# Shaping a nanobody against the sigma-E factor

The target was the RNA polymerase sigma-E factor of Gammaproteobacteria, a protein that directs transcription to particular promoters. The binder was a 113-residue nanobody.

Target sequence: MNTAVHPDPQCSLIEDLKRGDSSAYKKAVREYSPGMLAVARFYLDYSSAEEIVQDCWVTVIDAIHKFEGRSGLKTWLHRIVANRCKNKLRSSKREVAIDFSESLEPELANRFNAKGRWDLPPSLKFHESADTLMENEALSDCLDKHLSALPETQRSALMLYEAHQHKSEDVCNILDVSASNLRVLLHRARQKIFLMVEAFQETGEC

Starting nanobody: DVQLQASGGGSVQAGGSLRLSCVASQNLAFAYIVGWYRQVPGSQRERVALILLGLTDYAGSVEGRFTISRDNAKNSIYLQMNNLKPEDSAVYYCRAAGRRSYWGQGTQVTVSS

The site was mostly helical. On the target, the nonpolar L139, L143, L147 and M159 lay beside the acidic D144 and E162, with L124 and F126 supplied by a loop. The nanobody approached mainly through its three binding loops, CDR1, CDR2 and CDR3. Residues are numbered sequentially along each chain, not by an antibody scheme.

Every structure and binding effect below was computed, not measured. Each candidate was made by swapping binder residues in the running best, initially the starting nanobody, and was compared with it.

## Y32→F and G98→I

Carrying Y32→F and G98→I, the binder was predicted to interact far more weakly with the target than the running best did. No reliable placement emerged. In CDR1, Y32 had rested against target L143, L147 and M159 and hydrogen-bonded to D144. Phenylalanine lacks the hydroxyl for that bond, while isoleucine adds bulk where CDR3's G98 had only grazed target S140. Either could have been responsible.

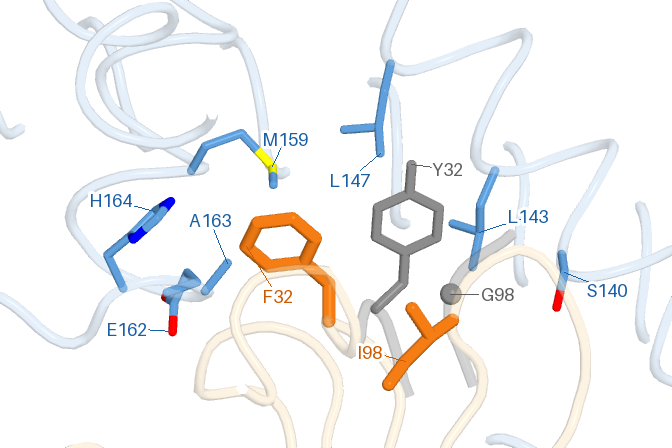
Y32→F and G98→I laid onto the earlier pose near target S140, L143 and M159, with old side chains gray, new ones orange and target residues blue. Here and below, any dashes link polar atoms that lie close in one sampled model; the discussion ignores those that don't recur across predictions.

## G54→S, D57→S and G98→A

The G54→S, D57→S and G98→A swaps greatly hurt predicted binding. In CDR2, S54 kept glycine's backbone hydrogen bond to target E162 and added another, and A98 bonded through its backbone to target S140. However, the pose shifted, and S57 lost the aspartate's hold on the target's L124 backbone. New hydrogen bonds did not ensure a better interface.

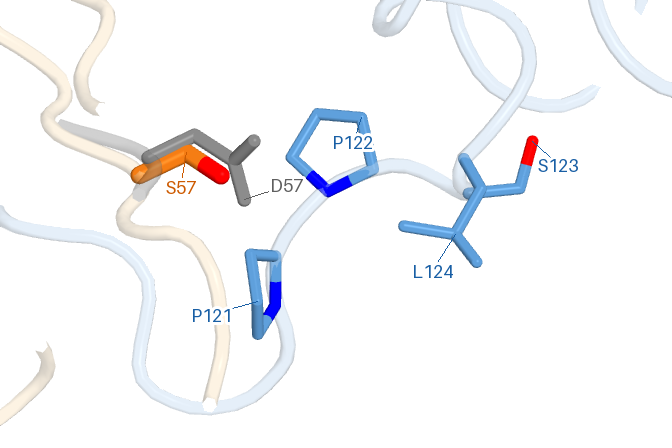
D57→S beside target P122, S123 and L124.

## A29→G, I33→R and L52→F

In the variant with A29→G, I33→R and L52→F, modelled recognition of the target was poorer. The binder took a different pose, and G29 lost alanine's contact with target H164. R33 left target L139 and L143 to bond with the backbone of L133 and M134. F52 touched target L143 and F194 but gave up L124, L139 and V197. A charge and a larger ring may have suited this nonpolar surface badly.

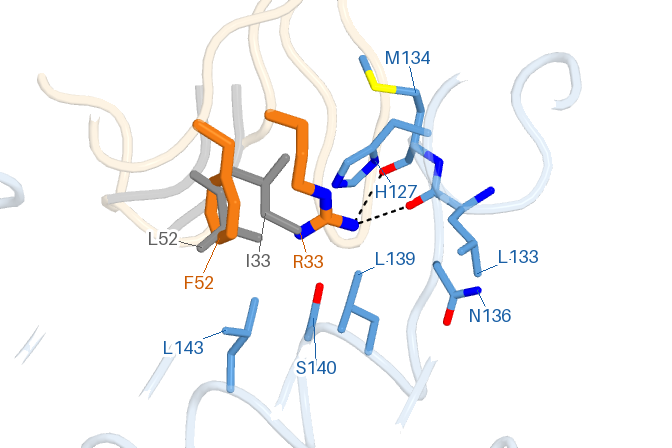
I33→R and L52→F near target L133, M134, L139 and L143.

## Y32→L, L50→M and G98→Y

Following Y32→L, L50→M and G98→Y, the binder was expected to hold the target less tightly. L32 retained target L143 and M159 but lost L147 and the hydrogen bond to D144. In CDR2, M50 kept target L124 but lost F126. Y98 now bonded to target D144, and binder N27 to target E31, but these gains apparently did not cover the losses.

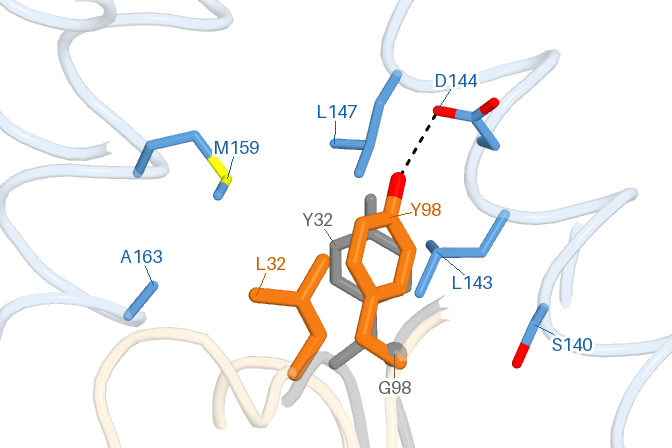
Y32→L and G98→Y near target L143, D144, L147 and M159.

## Y32→N, L53→I and A97→Y

Compared with the running best, the binder carrying Y32→N, L53→I and A97→Y showed a large loss of predicted affinity. The shorter N32 bonded to target S140 instead of D144 and no longer reached L147 or M159. I53 exchanged target E162 for L143, while Y97, in CDR3, bonded to target N136. The pose shifted, and the untouched binder residues I33, D57 and R70 lost contacts, so the disruption spread beyond the swaps.

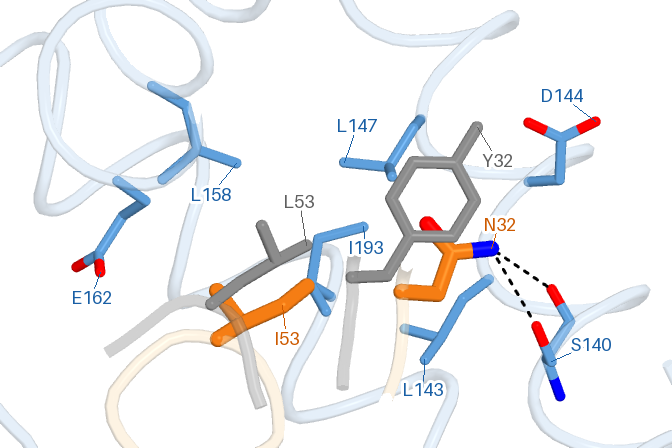
Y32→N and L53→I near target S140, L143, L147 and E162.

## Y32→H and L52→P

With Y32→H and L52→P, the binder formed a much weaker computed interaction, and its position was uncertain. Histidine is shorter and more polar than tyrosine, so it probably could not reproduce the fit against target L143, D144 and M159. Proline restricts the backbone and lacks the reach that had let L52 touch target L124, L139, L143 and V197.

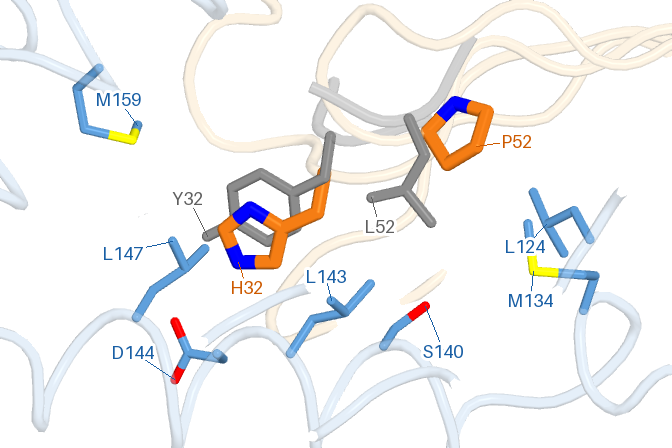
Y32→H and L52→P near target L124, L143, D144 and M159.

## L50→I, L55→F and R99→K

Together, L50→I, L55→F and R99→K helped predicted binding, and this candidate became the running best. I50 kept target F126 but released L124. In CDR2, F55 touched target L124, whereas leucine had also reached P122 and F194. In CDR3, K99 preserved the salt bridge to target D144. Binder D57 lost its bond to the target's L124 backbone. The contacts did not explain the gain, although each swap conserved nonpolar character or charge.

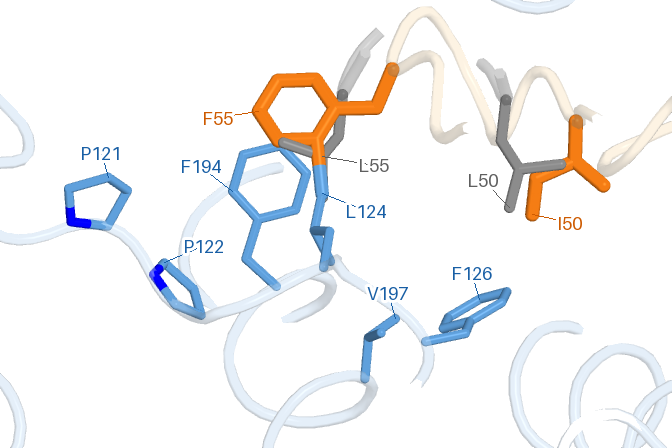
L55→F and L50→I near target P122, L124, F126 and F194.

## A31→F, F55→L and D57→S

In the A31→F, F55→L and D57→S variant, predicted recognition was poorer. F31 found no stable partner where CDR1's alanine had brushed target A163. L55 extended from target L124 to W118, P122 and F194, and S57 bonded to the L124 backbone. Elsewhere, binder F30 met target E31 and P34, while binder Q26 left E31. Binder E46 also approached target E128, and repulsion between these acids may have offset the added contacts.

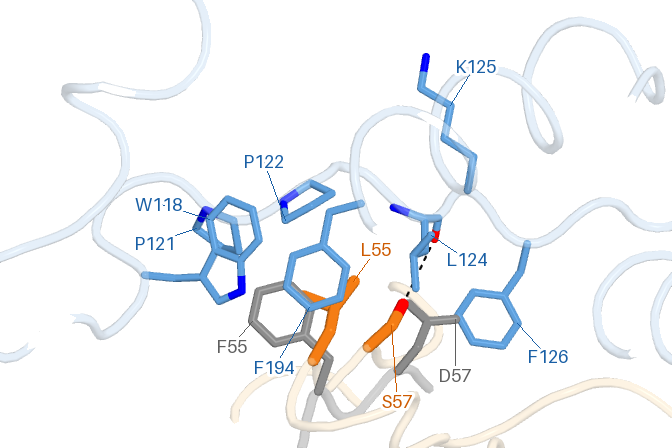
F55→L and D57→S near target W118, P122, L124 and F194.

## A29→N, Y32→R and G54→R

After A29→N, Y32→R and G54→R, the binder was expected to bind far less tightly, and no dependable pose was found. A29 had touched target H164, and G54 had lain just within reach of E162. Arginines might seem suited to target D144 and E162, but one replaced a ring seated among nonpolar residues and the other may have crowded the CDR2 turn.

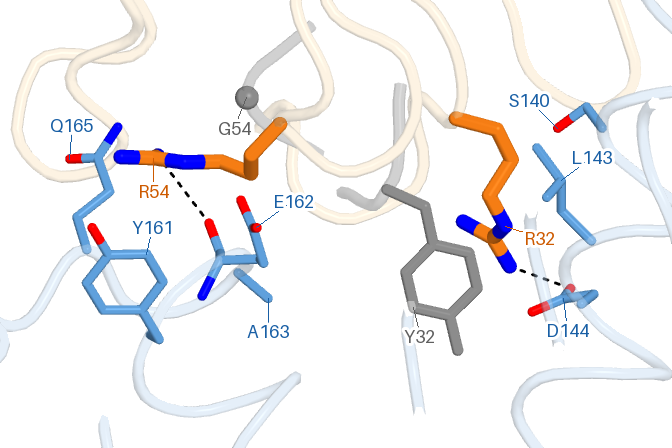
Y32→R and G54→R near target L143, D144 and E162.

## N27→T and D57→N

Relative to the running best, the binder with N27→T and D57→N lost predicted affinity. In CDR1, T27 kept contact with target E31 and added a backbone hydrogen bond to it. N57 stayed against target L124, bonded to its backbone and reached F126. These contacts offered no explanation for the decline, though removing the aspartate's charge could have mattered.

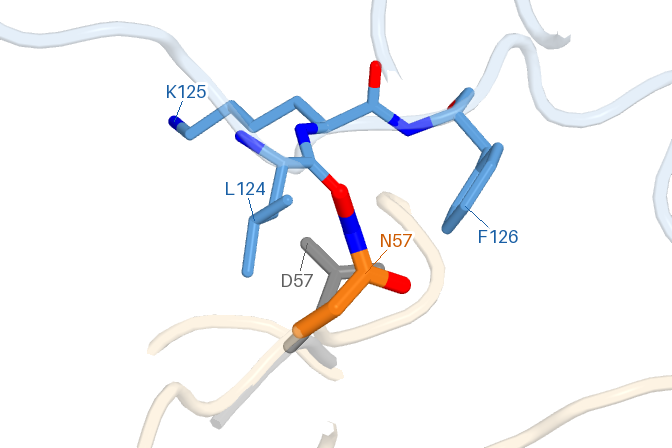
D57→N beside target L124, K125 and F126.

## I33→R, F55→Y and K99→R

Carrying I33→R, F55→Y and K99→R, the binder had a far weaker modelled interaction with the target. I33 had nestled against target L139, S140 and L143, but R33 only skimmed the surface. Y55 added target F194, and R99 kept the salt bridge to D144. The pose shifted, with binder Y37 and R95 losing target N136 and binder L53 losing L143. Arginine at 33 had now twice accompanied a displaced binder, suggesting that this position preferred a nonpolar group.

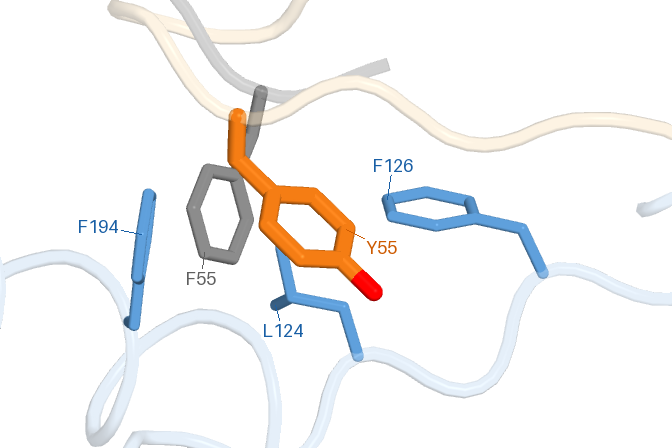
F55→Y near target L124, F126 and F194.

## I50→V, L52→R and F55→I

The combination of I50→V, L52→R and F55→I severely hurt computed binding and left the binder without a credible placement. The original residues had touched target F126, L143 and L124, respectively. Valine and isoleucine shrank the nonpolar face of CDR2, and arginine put a charge in its middle, which would probably be costly to bury.

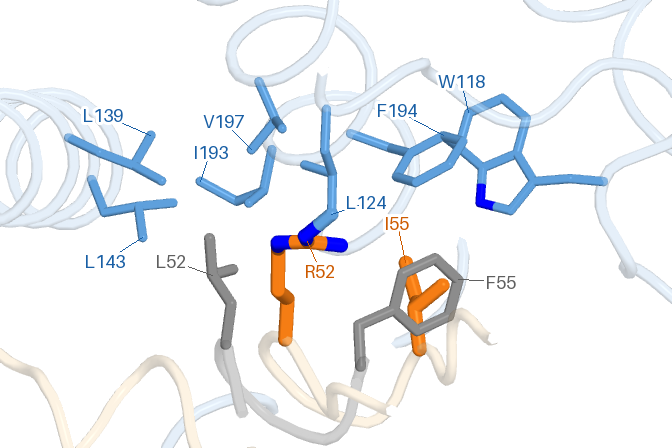
L52→R and F55→I near target L124, L139, L143 and F194.

## L52→G and L53→N

In the L52→G and L53→N variant, predicted recognition was much poorer, and the pose could not be established. Both leucines had touched target L143, with L53 also reaching L147 and E162. Glycine removes a side chain and asparagine substitutes a polar amide, so the pair probably lost its ability to shield these target leucines from water.

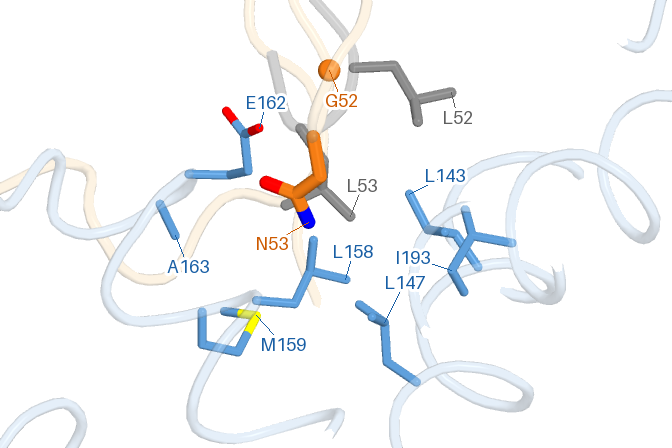
L53→N and L52→G laid onto the earlier pose near target L143, L147 and E162.

## L52→E and L53→P

Following L52→E and L53→P, the binder was expected to grip the target far less tightly, and no trustworthy arrangement appeared. Glutamate put a negative charge where leucine had met target L143. Proline may have distorted the loop while giving up contact with target L147 and E162. Neither sign of charge at binder position 52 had fared well, although other swaps accompanied both.

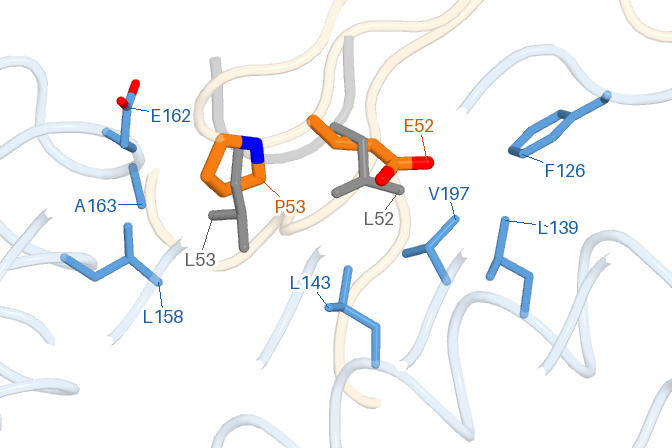
L53→P and L52→E laid onto the earlier pose near target L139, L143 and E162.

## Q26→H, I50→F and S101→K

Against the running best, the binder carrying Q26→H, I50→F and S101→K showed lower predicted affinity. In CDR1, H26 left target E31 to bond with R30, while F50 touched target L124 as well as F126. In CDR3, K101 traded serine's hydrogen bond to target E137 for a salt bridge with D141. Binder Y37, G98 and K99 gained contacts, but I33 lost target L143 and R95 lost N136. The larger F50 may have disturbed the neighboring fit.

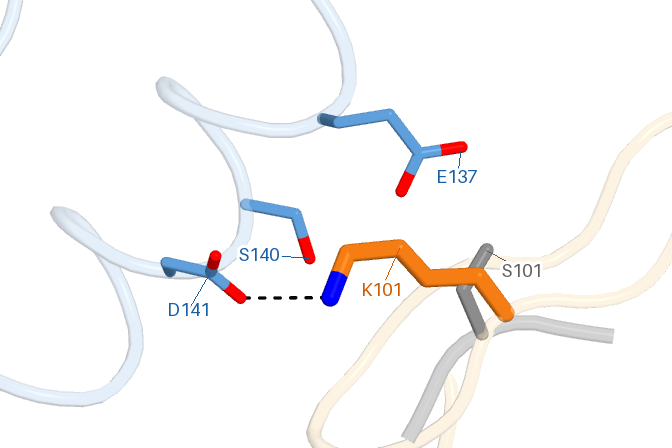
S101→K near target E137, S140 and D141.

## N27→D and S101→K

With N27→D and S101→K, the binder formed a stronger predicted interaction and became the running best. D27 gained a salt bridge with target K74 and a backbone hydrogen bond to E31, despite sharing that residue's charge. K101 again lay along target E137 and paired with D141. Binder L52 reached target L124 and G98 bonded to S140, while L53 lost L143 and R95 lost N136. Complementary charges plausibly explained the gain, but neither swap was tested alone.

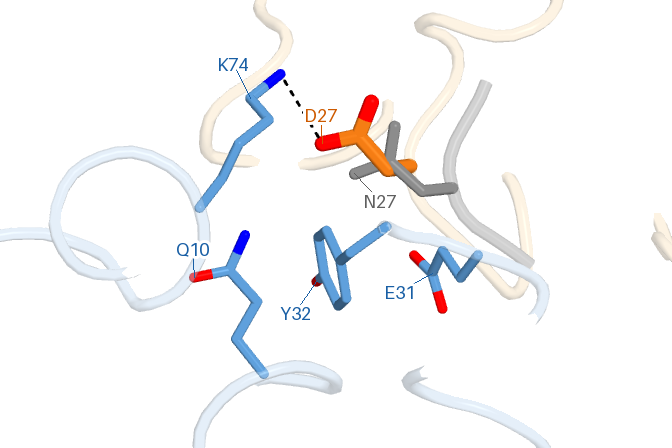
N27→D near target E31, Y32 and K74.

## What this target wants from a binder

The best design overall carried N27→D, L50→I, L55→F, R99→K and S101→K. It was predicted to bind better than the starting nanobody, with a confidently modelled interface.

Final nanobody: DVQLQASGGGSVQAGGSLRLSCVASQDLAFAYIVGWYRQVPGSQRERVAIILLGFTDYAGSVEGRFTISRDNAKNSIYLQMNNLKPEDSAVYYCRAAGKRKYWGQGTQVTVSS

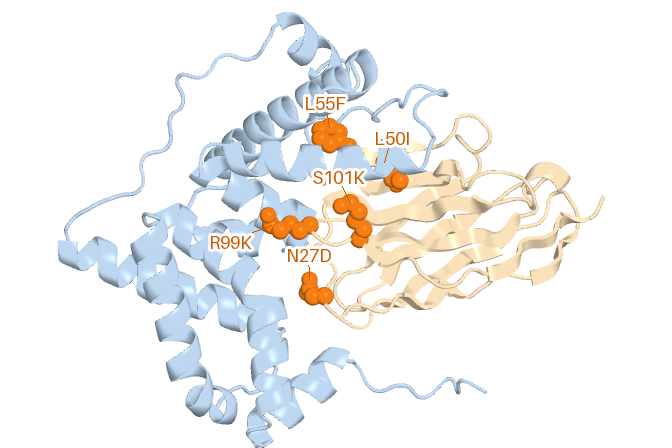
The final complex, with the target pale blue, the binder pale orange and side chains that differ from the start as orange spheres.

The predictions favored a nonpolar center. Binder Y32 supplied a ring for target L143, L147 and M159 and a hydroxyl for D144. Binder I33, L52 and L53 covered the surface formed by target L139, L143, L147 and V197. Binder I50 met target F126, and in the final model F55 sat among target F112, P121, L124, R190, I193 and F194.

Around that center, the predictions favored matched charges: an acid at binder position 27 for target K74, and lysines at 99 and 101 for target D144 and D141. Binder D57 lay along the target loop, bonding to the F126 backbone. Further salt bridges joined binder R47, E63 and R95 to target D131, K125 and E137, respectively.

The predictions disfavored candidates that replaced binder Y32, L52, L53 or D57, or put arginine at 33. Because swaps always came in groups, these preferences remained inferences. Extra contacts alone were a poor guide, and the favored designs kept the nonpolar center while adjusting its surroundings.